# Reshaping a nanobody against a bacterial DUF192 protein

The starting design is a 126-residue nanobody (VHH) with no reliable modelled position on its target, a bacterial DUF192 domain-containing protein. Every structure and binding outcome here is computed rather than measured.

Target sequence: MQTTTLTTADGTLVCSSCLLAIRPWQRLRGLLGRSGLAAGEGMYFRPAGSIHMFFMRFAIDAIFLDRDLNVIDVERGLQPWKMASRRGAKVVIEVADGAAAGVQTGDRLVLGTIEG

Starting nanobody: QVQLQESGGGLVQAGGSLTLSCAVSGLTFSTLNSGWFRQAPGKEREFVAAINSDGDYTYYTDSVKGRFTISRDNAKNTVFLQMNSLKPEDTAVYYCAAVPLGSRGARSALSYFDYWGQGTQVTVSS

Structure prediction before any mutation:
């Protein structure tokens, strides 16, 4: 699975190793089966407008973005078996619980070089 | 074609116990994640408990933790819900549900699960 970095437009690192879930089966699997996320790990889901935590083992922060990667909102500390959505979201990024602390509504995110 | 058939529902006094069973056919049961939902009169169907295909992950809604236990027997293609210390608030139709790998675009737990049983009535009298 390909990886990238994610930063805010002003250079704040959001995710140093963000997996790209861009094929249908990658999006279906997501983070299932994992026991956690390390700091700097994440998953980028495109297309996506909502997130559910069914069968997840740990909490995450979810960043909701439009198609141009403008932050619509952030759901912080989303727990197993909860769900969230935001109208207009075309991309969802899952990062470790607390790792989206520097991300605010209205920020624009930038993808780094795609590896893999 | 996939079929889920619940059984074990009935009338029980408060404080009592029931075991629900869900027999699954038409798919490889050992690859399915499963769950139980319930719908009380006039209310939306709500999540109760879930178990993964291996049986090593379980999750319960808060109102049933410590009282209900989900389990599975892959040799019998069956999911169970043991319900202890039953309360009148547990009165509902109970539904078994299953999914091999659900959609990340699901809008609710109800839309995440692909296969559903027809339900079994549980009535808890005071």

Numbering runs sequentially along each chain rather than following an antibody scheme. Substitutions are always in the nanobody, and each round is compared with the working design, the best so far.

## Round 1

Which is predicted to bind more strongly: the starting design, or a variant changing asparagine 33 to leucine (CDR1), tyrosine 57 to valine (CDR2) and leucine 101 to histidine (CDR3)?

Result: The starting design, which stays. Neither docks reliably, so contacts cannot explain the difference.

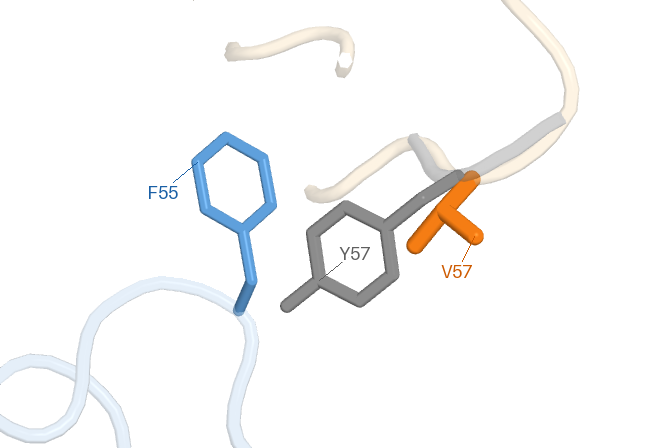
Tyrosine 57 to valine near target Phe55, with the old side chain gray, the new orange and target residues blue. Each close-up shows one of several predicted models, with close polar atoms joined by dashes; the description keeps to bonds found in a majority of the models.

## Round 2

Suppose we change alanine 50 to tryptophan and tyrosine 57 to glycine in CDR2, and serine 103 to lysine in CDR3. Is that an upgrade?

Result: No, a predicted downgrade. Bulk moves within CDR2 and CDR3 gains a charge, but no dependable pose emerges to interpret.

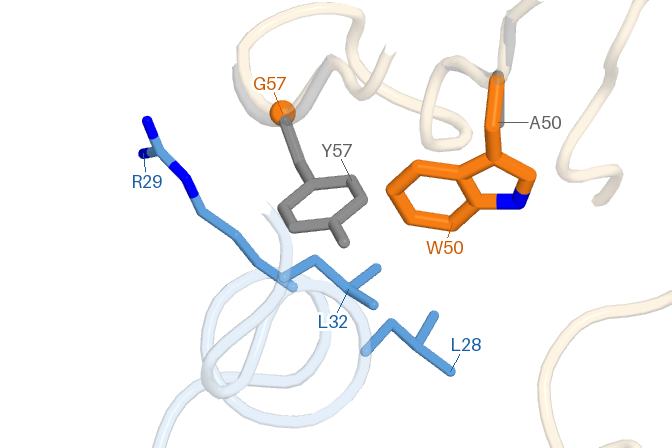
Tyrosine 57 to glycine and alanine 50 to tryptophan, with target Leu28, Arg29 and Leu32.

## Round 3

Does changing arginine 104 to glutamine and tyrosine 112 to tryptophan, both in CDR3, outperform the working design?

Result: No, it is predicted to underperform. It trades away a charge and enlarges a ring, and its placement remains uncertain.

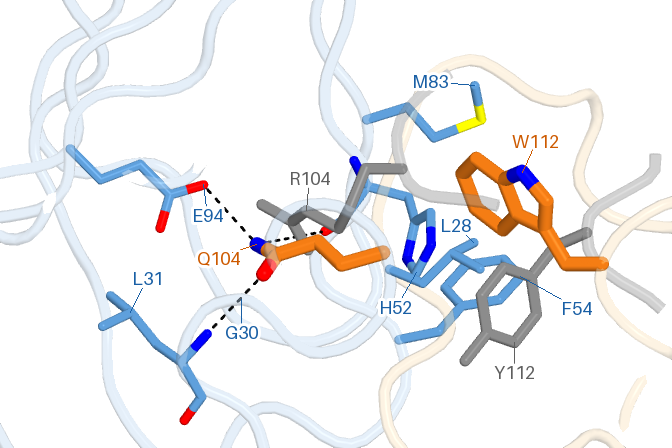
Arginine 104 to glutamine and tyrosine 112 to tryptophan, with target Leu28, His52, Phe54 and Glu94.

## Round 4

Do tyrosine 57 to aspartate, leucine 101 to serine and glycine 102 to aspartate push predicted affinity up or down?

Result: Down, in the model. These more polar loops also lack a settled pose, leaving the cause unknown.

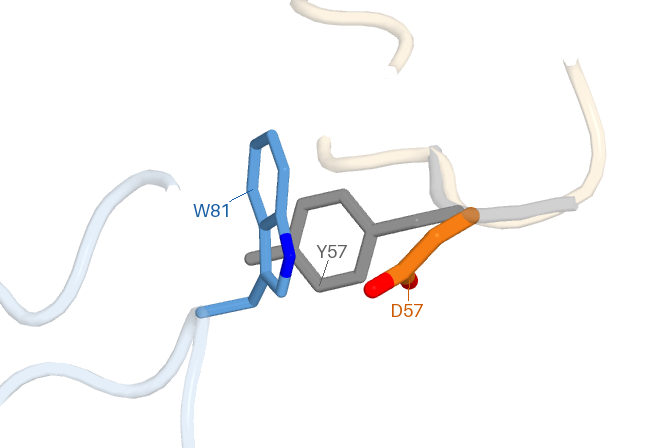
Tyrosine 57 to aspartate, with target Trp81.

## Round 5

What happens to predicted binding with glycine 102 to aspartate, serine 103 to alanine and alanine 109 to leucine, all in CDR3?

Result: It is expected to increase, and all three substitutions are kept. A credible pose appears, with Leu109 against target Phe54 and Trp81, while Asp102 and Ala103 only graze target Leu28. Leucine reaches farther than alanine and plausibly suits that aromatic patch, although its contribution is not isolated.

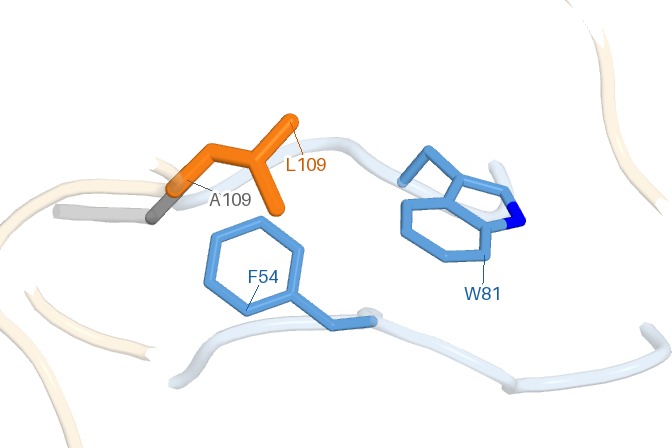
Alanine 109 to leucine, with target Phe54 and Trp81.

## Round 6

Rank tyrosine 59 to glutamine (CDR2), arginine 104 to proline and serine 108 to valine (CDR3) against the working design: which is predicted to bind more strongly?

Result: The working design, by far. Its Tyr59 rests on target Trp81, Arg104 lies against target Leu28, and Ser108 brushes target Phe54 and Met83. The variant cannot be placed reliably, perhaps because it loses aromatic packing or because proline constrains CDR3.

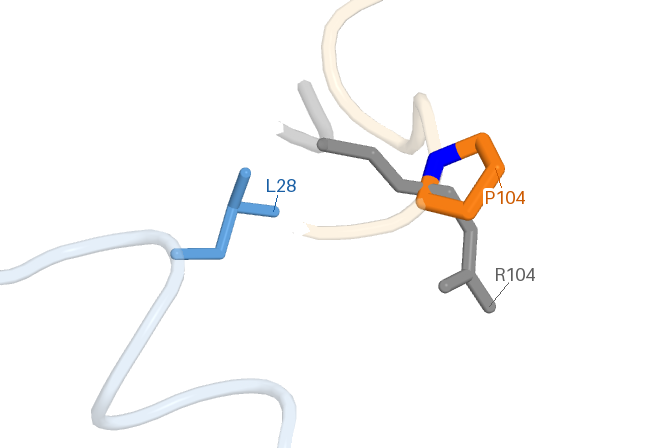
Arginine 104 to proline, with target Leu28.

## Round 7

Suppose we swap in isoleucine 51 to glutamate (CDR2), leucine 101 to methionine and arginine 107 to glycine (CDR3). Is that an upgrade?

Result: Yes, a large predicted upgrade, and all three carry forward. Arg107 only skimmed target Met83, whereas Gly107 hydrogen-bonds through its backbone to Ser50 on a target strand. Lacking a side chain may let the loop approach closely. Position 51 still just brushes target Phe55, and position 101 loses its faint touch on target Leu32.

The pose also shifts, so credit is hard to divide. Framework Phe47 and Ala50 of CDR2 now press on target Phe54, and Tyr57 on target Met56. Leu109 leaves target Trp81, and Tyr112 leaves target Phe54.

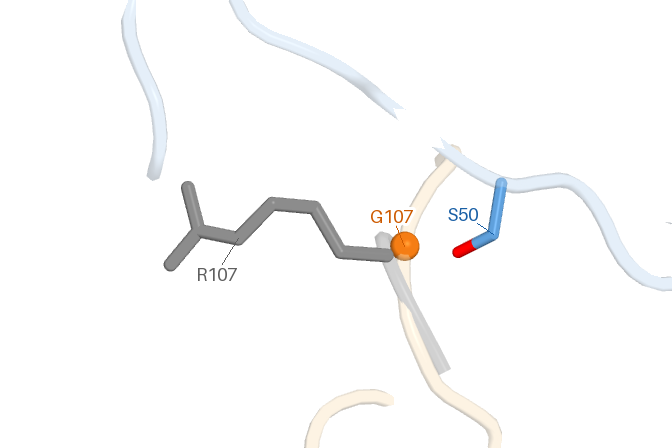
Arginine 107 to glycine, with target Ser50.

## Round 8

Is it fair to say that alanine 50 to tryptophan, asparagine 52 to phenylalanine (CDR2) and arginine 104 to tryptophan together outperform the working design?

Result: No, the variant is predicted to underperform badly, with no trustworthy pose. Ala50 nestles against target Phe54, Phe55 and Trp81, probably leaving little room for tryptophan. Asn52 lightly touches target Phe55 and Arg57. Arg104 lies along target Met43 and Met56, hydrogen-bonds to the backbones of target Leu28 and His52, and forms a salt bridge with target Glu94. Tryptophan cannot supply that charge.

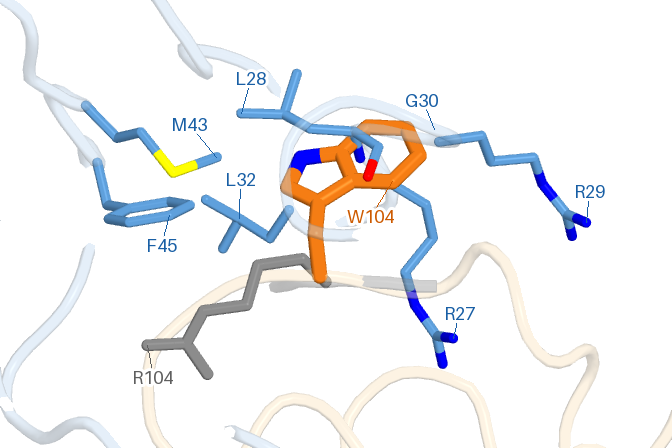
Arginine 104 to tryptophan, with target residues including Leu28, Met43 and Phe45.

## Round 9

Which way do aspartate 102 to glycine, alanine 103 to serine and aspartate 114 to alanine, all in CDR3, move predicted affinity?

Result: Down, so the working design stays. Two salt bridges disappear: Asp102 with target Arg29, and Asp114 with target Arg27. Ser103 gains packing and a hydrogen bond at target Leu28, which Ala103 only grazed. Elsewhere, Arg104 and Leu109 add packing, but hydrogen bonds from Tyr59, Arg104 and Tyr112 are lost. Removing both acids beside these target arginines may outweigh the gains.

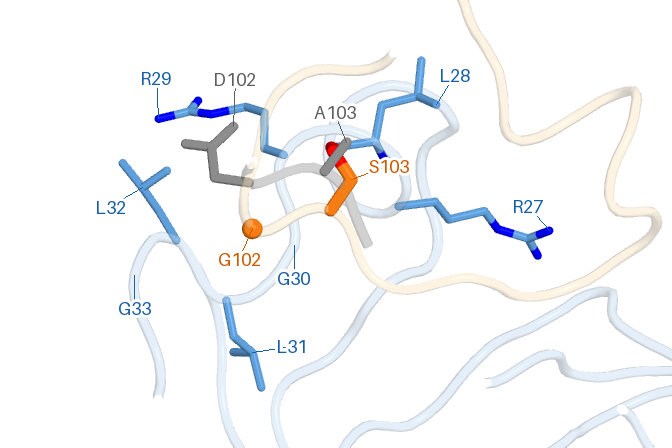
Aspartate 102 to glycine and alanine 103 to serine, with target Arg27 through Gly33.

## Round 10

If serine 53 to histidine (CDR2) and valine 99 to isoleucine (CDR3) are introduced, what happens to predicted binding?

Result: It is expected to fall sharply, and the pose becomes uncertain. Ser53 makes no lasting target contact, and Val99 only brushes target Arg27 and Phe55. Such sparse contacts do not explain the drop.

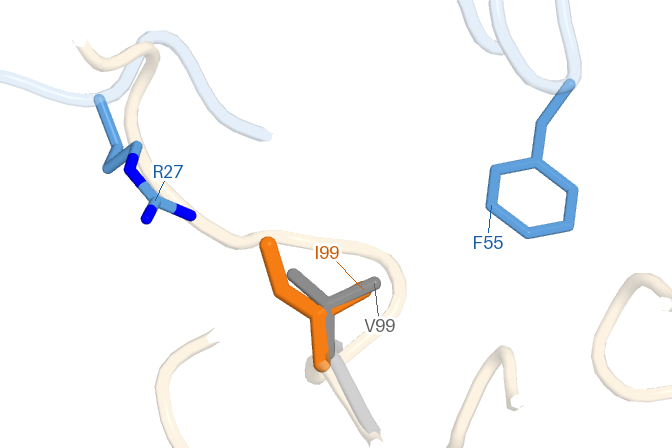
Valine 99 to isoleucine, with target Arg27 and Phe55.

## Round 11

Which should bind more strongly in the model: the working design, or a variant with aspartate 102 to glycine, glycine 107 to arginine and leucine 109 to alanine?

Result: The working design, by a wide margin. These reversions remove the salt bridge to target Arg29 and the backbone bonds to target Ser50. Ala109 still touches target Phe54 but no longer reaches target Met83. The pose shifts, drawing Phe47 and Ala50 off target Phe54 and Tyr57 off target Trp81. New contacts with target Arg57, Pro80 and Trp81 apparently do not compensate.

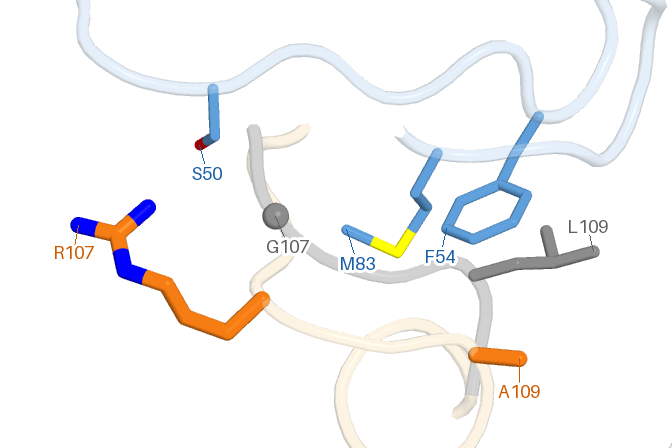
Leucine 109 to alanine and glycine 107 to arginine, with target Ser50, Phe54 and Met83.

## Round 12

Suppose we change serine 111 to glutamate and tyrosine 112 to leucine in CDR3. Is that an upgrade?

Result: No, a large predicted downgrade, without a dependable pose. Both original residues hydrogen-bond to target Arg27 through their backbones, and Tyr112 sits against target His52 and Phe55. Leucine is hydrophobic but may fit those rings less well than a flat aromatic side chain. Glutamate could also contribute.

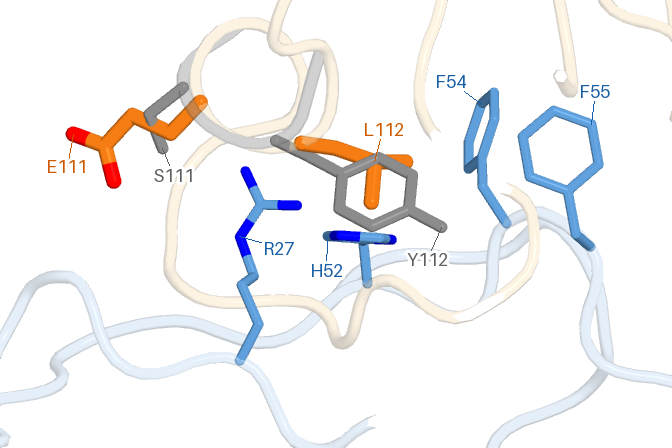
Tyrosine 112 to leucine and serine 111 to glutamate, with target Arg27, His52, Phe54 and Phe55.

## Round 13

Does pairing serine 53 to histidine with aspartate 114 to alanine outperform the working design?

Result: Yes, it is predicted to, and both are kept. Position 53 still has no lasting target contact. Position 114 trades its salt bridge with target Arg27 for packing on target Trp25, joined by Pro100. Asp102 switches its salt bridge from target Arg29 to Arg27, while Arg104 loses its backbone bond to target Leu28.

Both substitutions appeared earlier in losing combinations, so context matters. Unlike in round 9, Asp102 remains to partner the target's arginine, which may free position 114 for nonpolar packing.

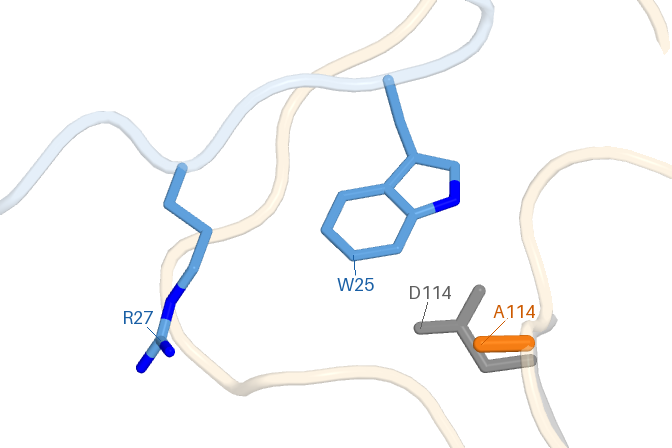
Aspartate 114 to alanine, with target Trp25 and Arg27.

## Round 14

Do alanine 50 to asparagine and tyrosine 112 to aspartate push predicted affinity up or down?

Result: Far down in the model, with no secure placement. Ala50 meets target Phe54, Phe55 and Trp81, and Tyr112 meets target Trp25, His52 and Phe55. Strongly polar replacements would probably shed water among these rings without finding good partners.

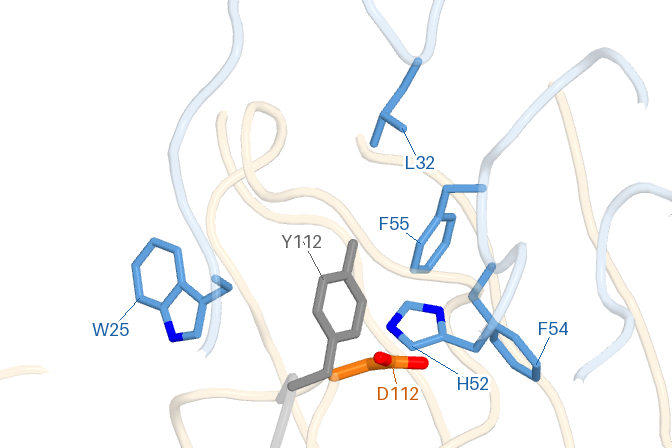
Tyrosine 112 to aspartate, with target residues including Trp25, His52 and Phe55.

## Round 15

What happens to predicted binding with tyrosine 57 to isoleucine and leucine 109 to tryptophan?

Result: It is expected to decrease steeply, and no convincing pose remains. Tyr57 spans target Phe55, Met56, Arg57 and Trp81, hydrogen-bonding to Trp81 and the Met56 backbone. Isoleucine has neither its ring nor its hydroxyl. Tryptophan may also crowd the space Leu109 fills between target His52, Phe54 and Met83.

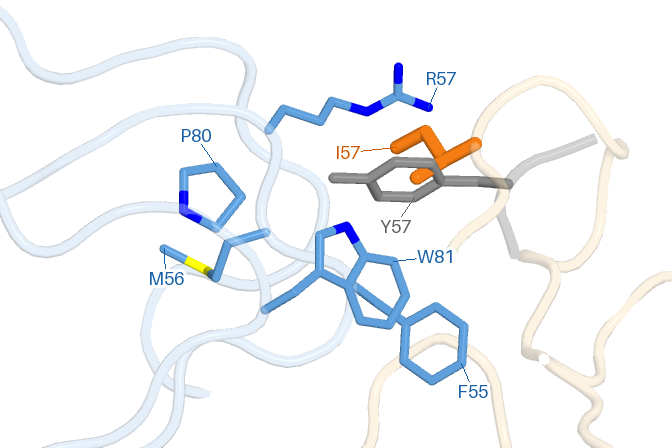
Tyrosine 57 to isoleucine, with target Phe55, Met56, Arg57, Pro80 and Trp81.

## The final design and what the target favors

The best design comes from round 13 and is predicted to bind far better than the start, with a confidently modelled interface. It carries Glu51, His53, Met101, Asp102, Ala103, Gly107, Leu109 and Ala114.

Final nanobody: QVQLQESGGGLVQAGGSLTLSCAVSGLTFSTLNSGWFRQAPGKEREFVAAENHDGDYTYYTDSVKGRFTISRDNAKNTVFLQMNSLKPEDTAVYYCAAVPMDARGAGSLLSYFAYWGQGTQVTVSS

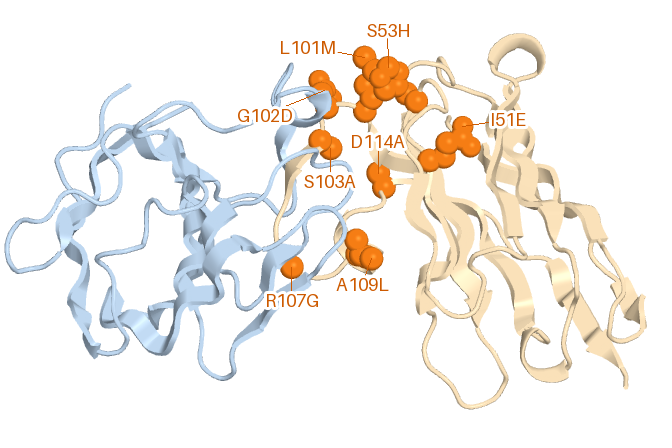
The final complex, with the target pale blue, the nanobody pale orange and side chains that differ from the start as orange spheres.

The predictions favor close packing on the target's aromatic patch of Phe54, Phe55 and Trp81. The nanobody covers it with a small Ala50, a medium-sized hydrophobic Leu109, and aromatic Phe47, Tyr57, Tyr59, Tyr112 and Phe113. Its Pro100, Ala103 and Ala114 add compact nonpolar contacts on target Trp25.

They also favor an acid at nanobody position 102 for target Arg27, an arginine at 104 reaching target Glu94, and a glycine at 107 whose backbone pairs with target Ser50.

Because substitutions always came in groups, these preferences are inferences. The predictions argue against bulk or polarity at nanobody position 50, replacing Tyr57, Arg104 or Tyr112, making position 109 much larger or smaller, and removing the acids at 102 and 114 together.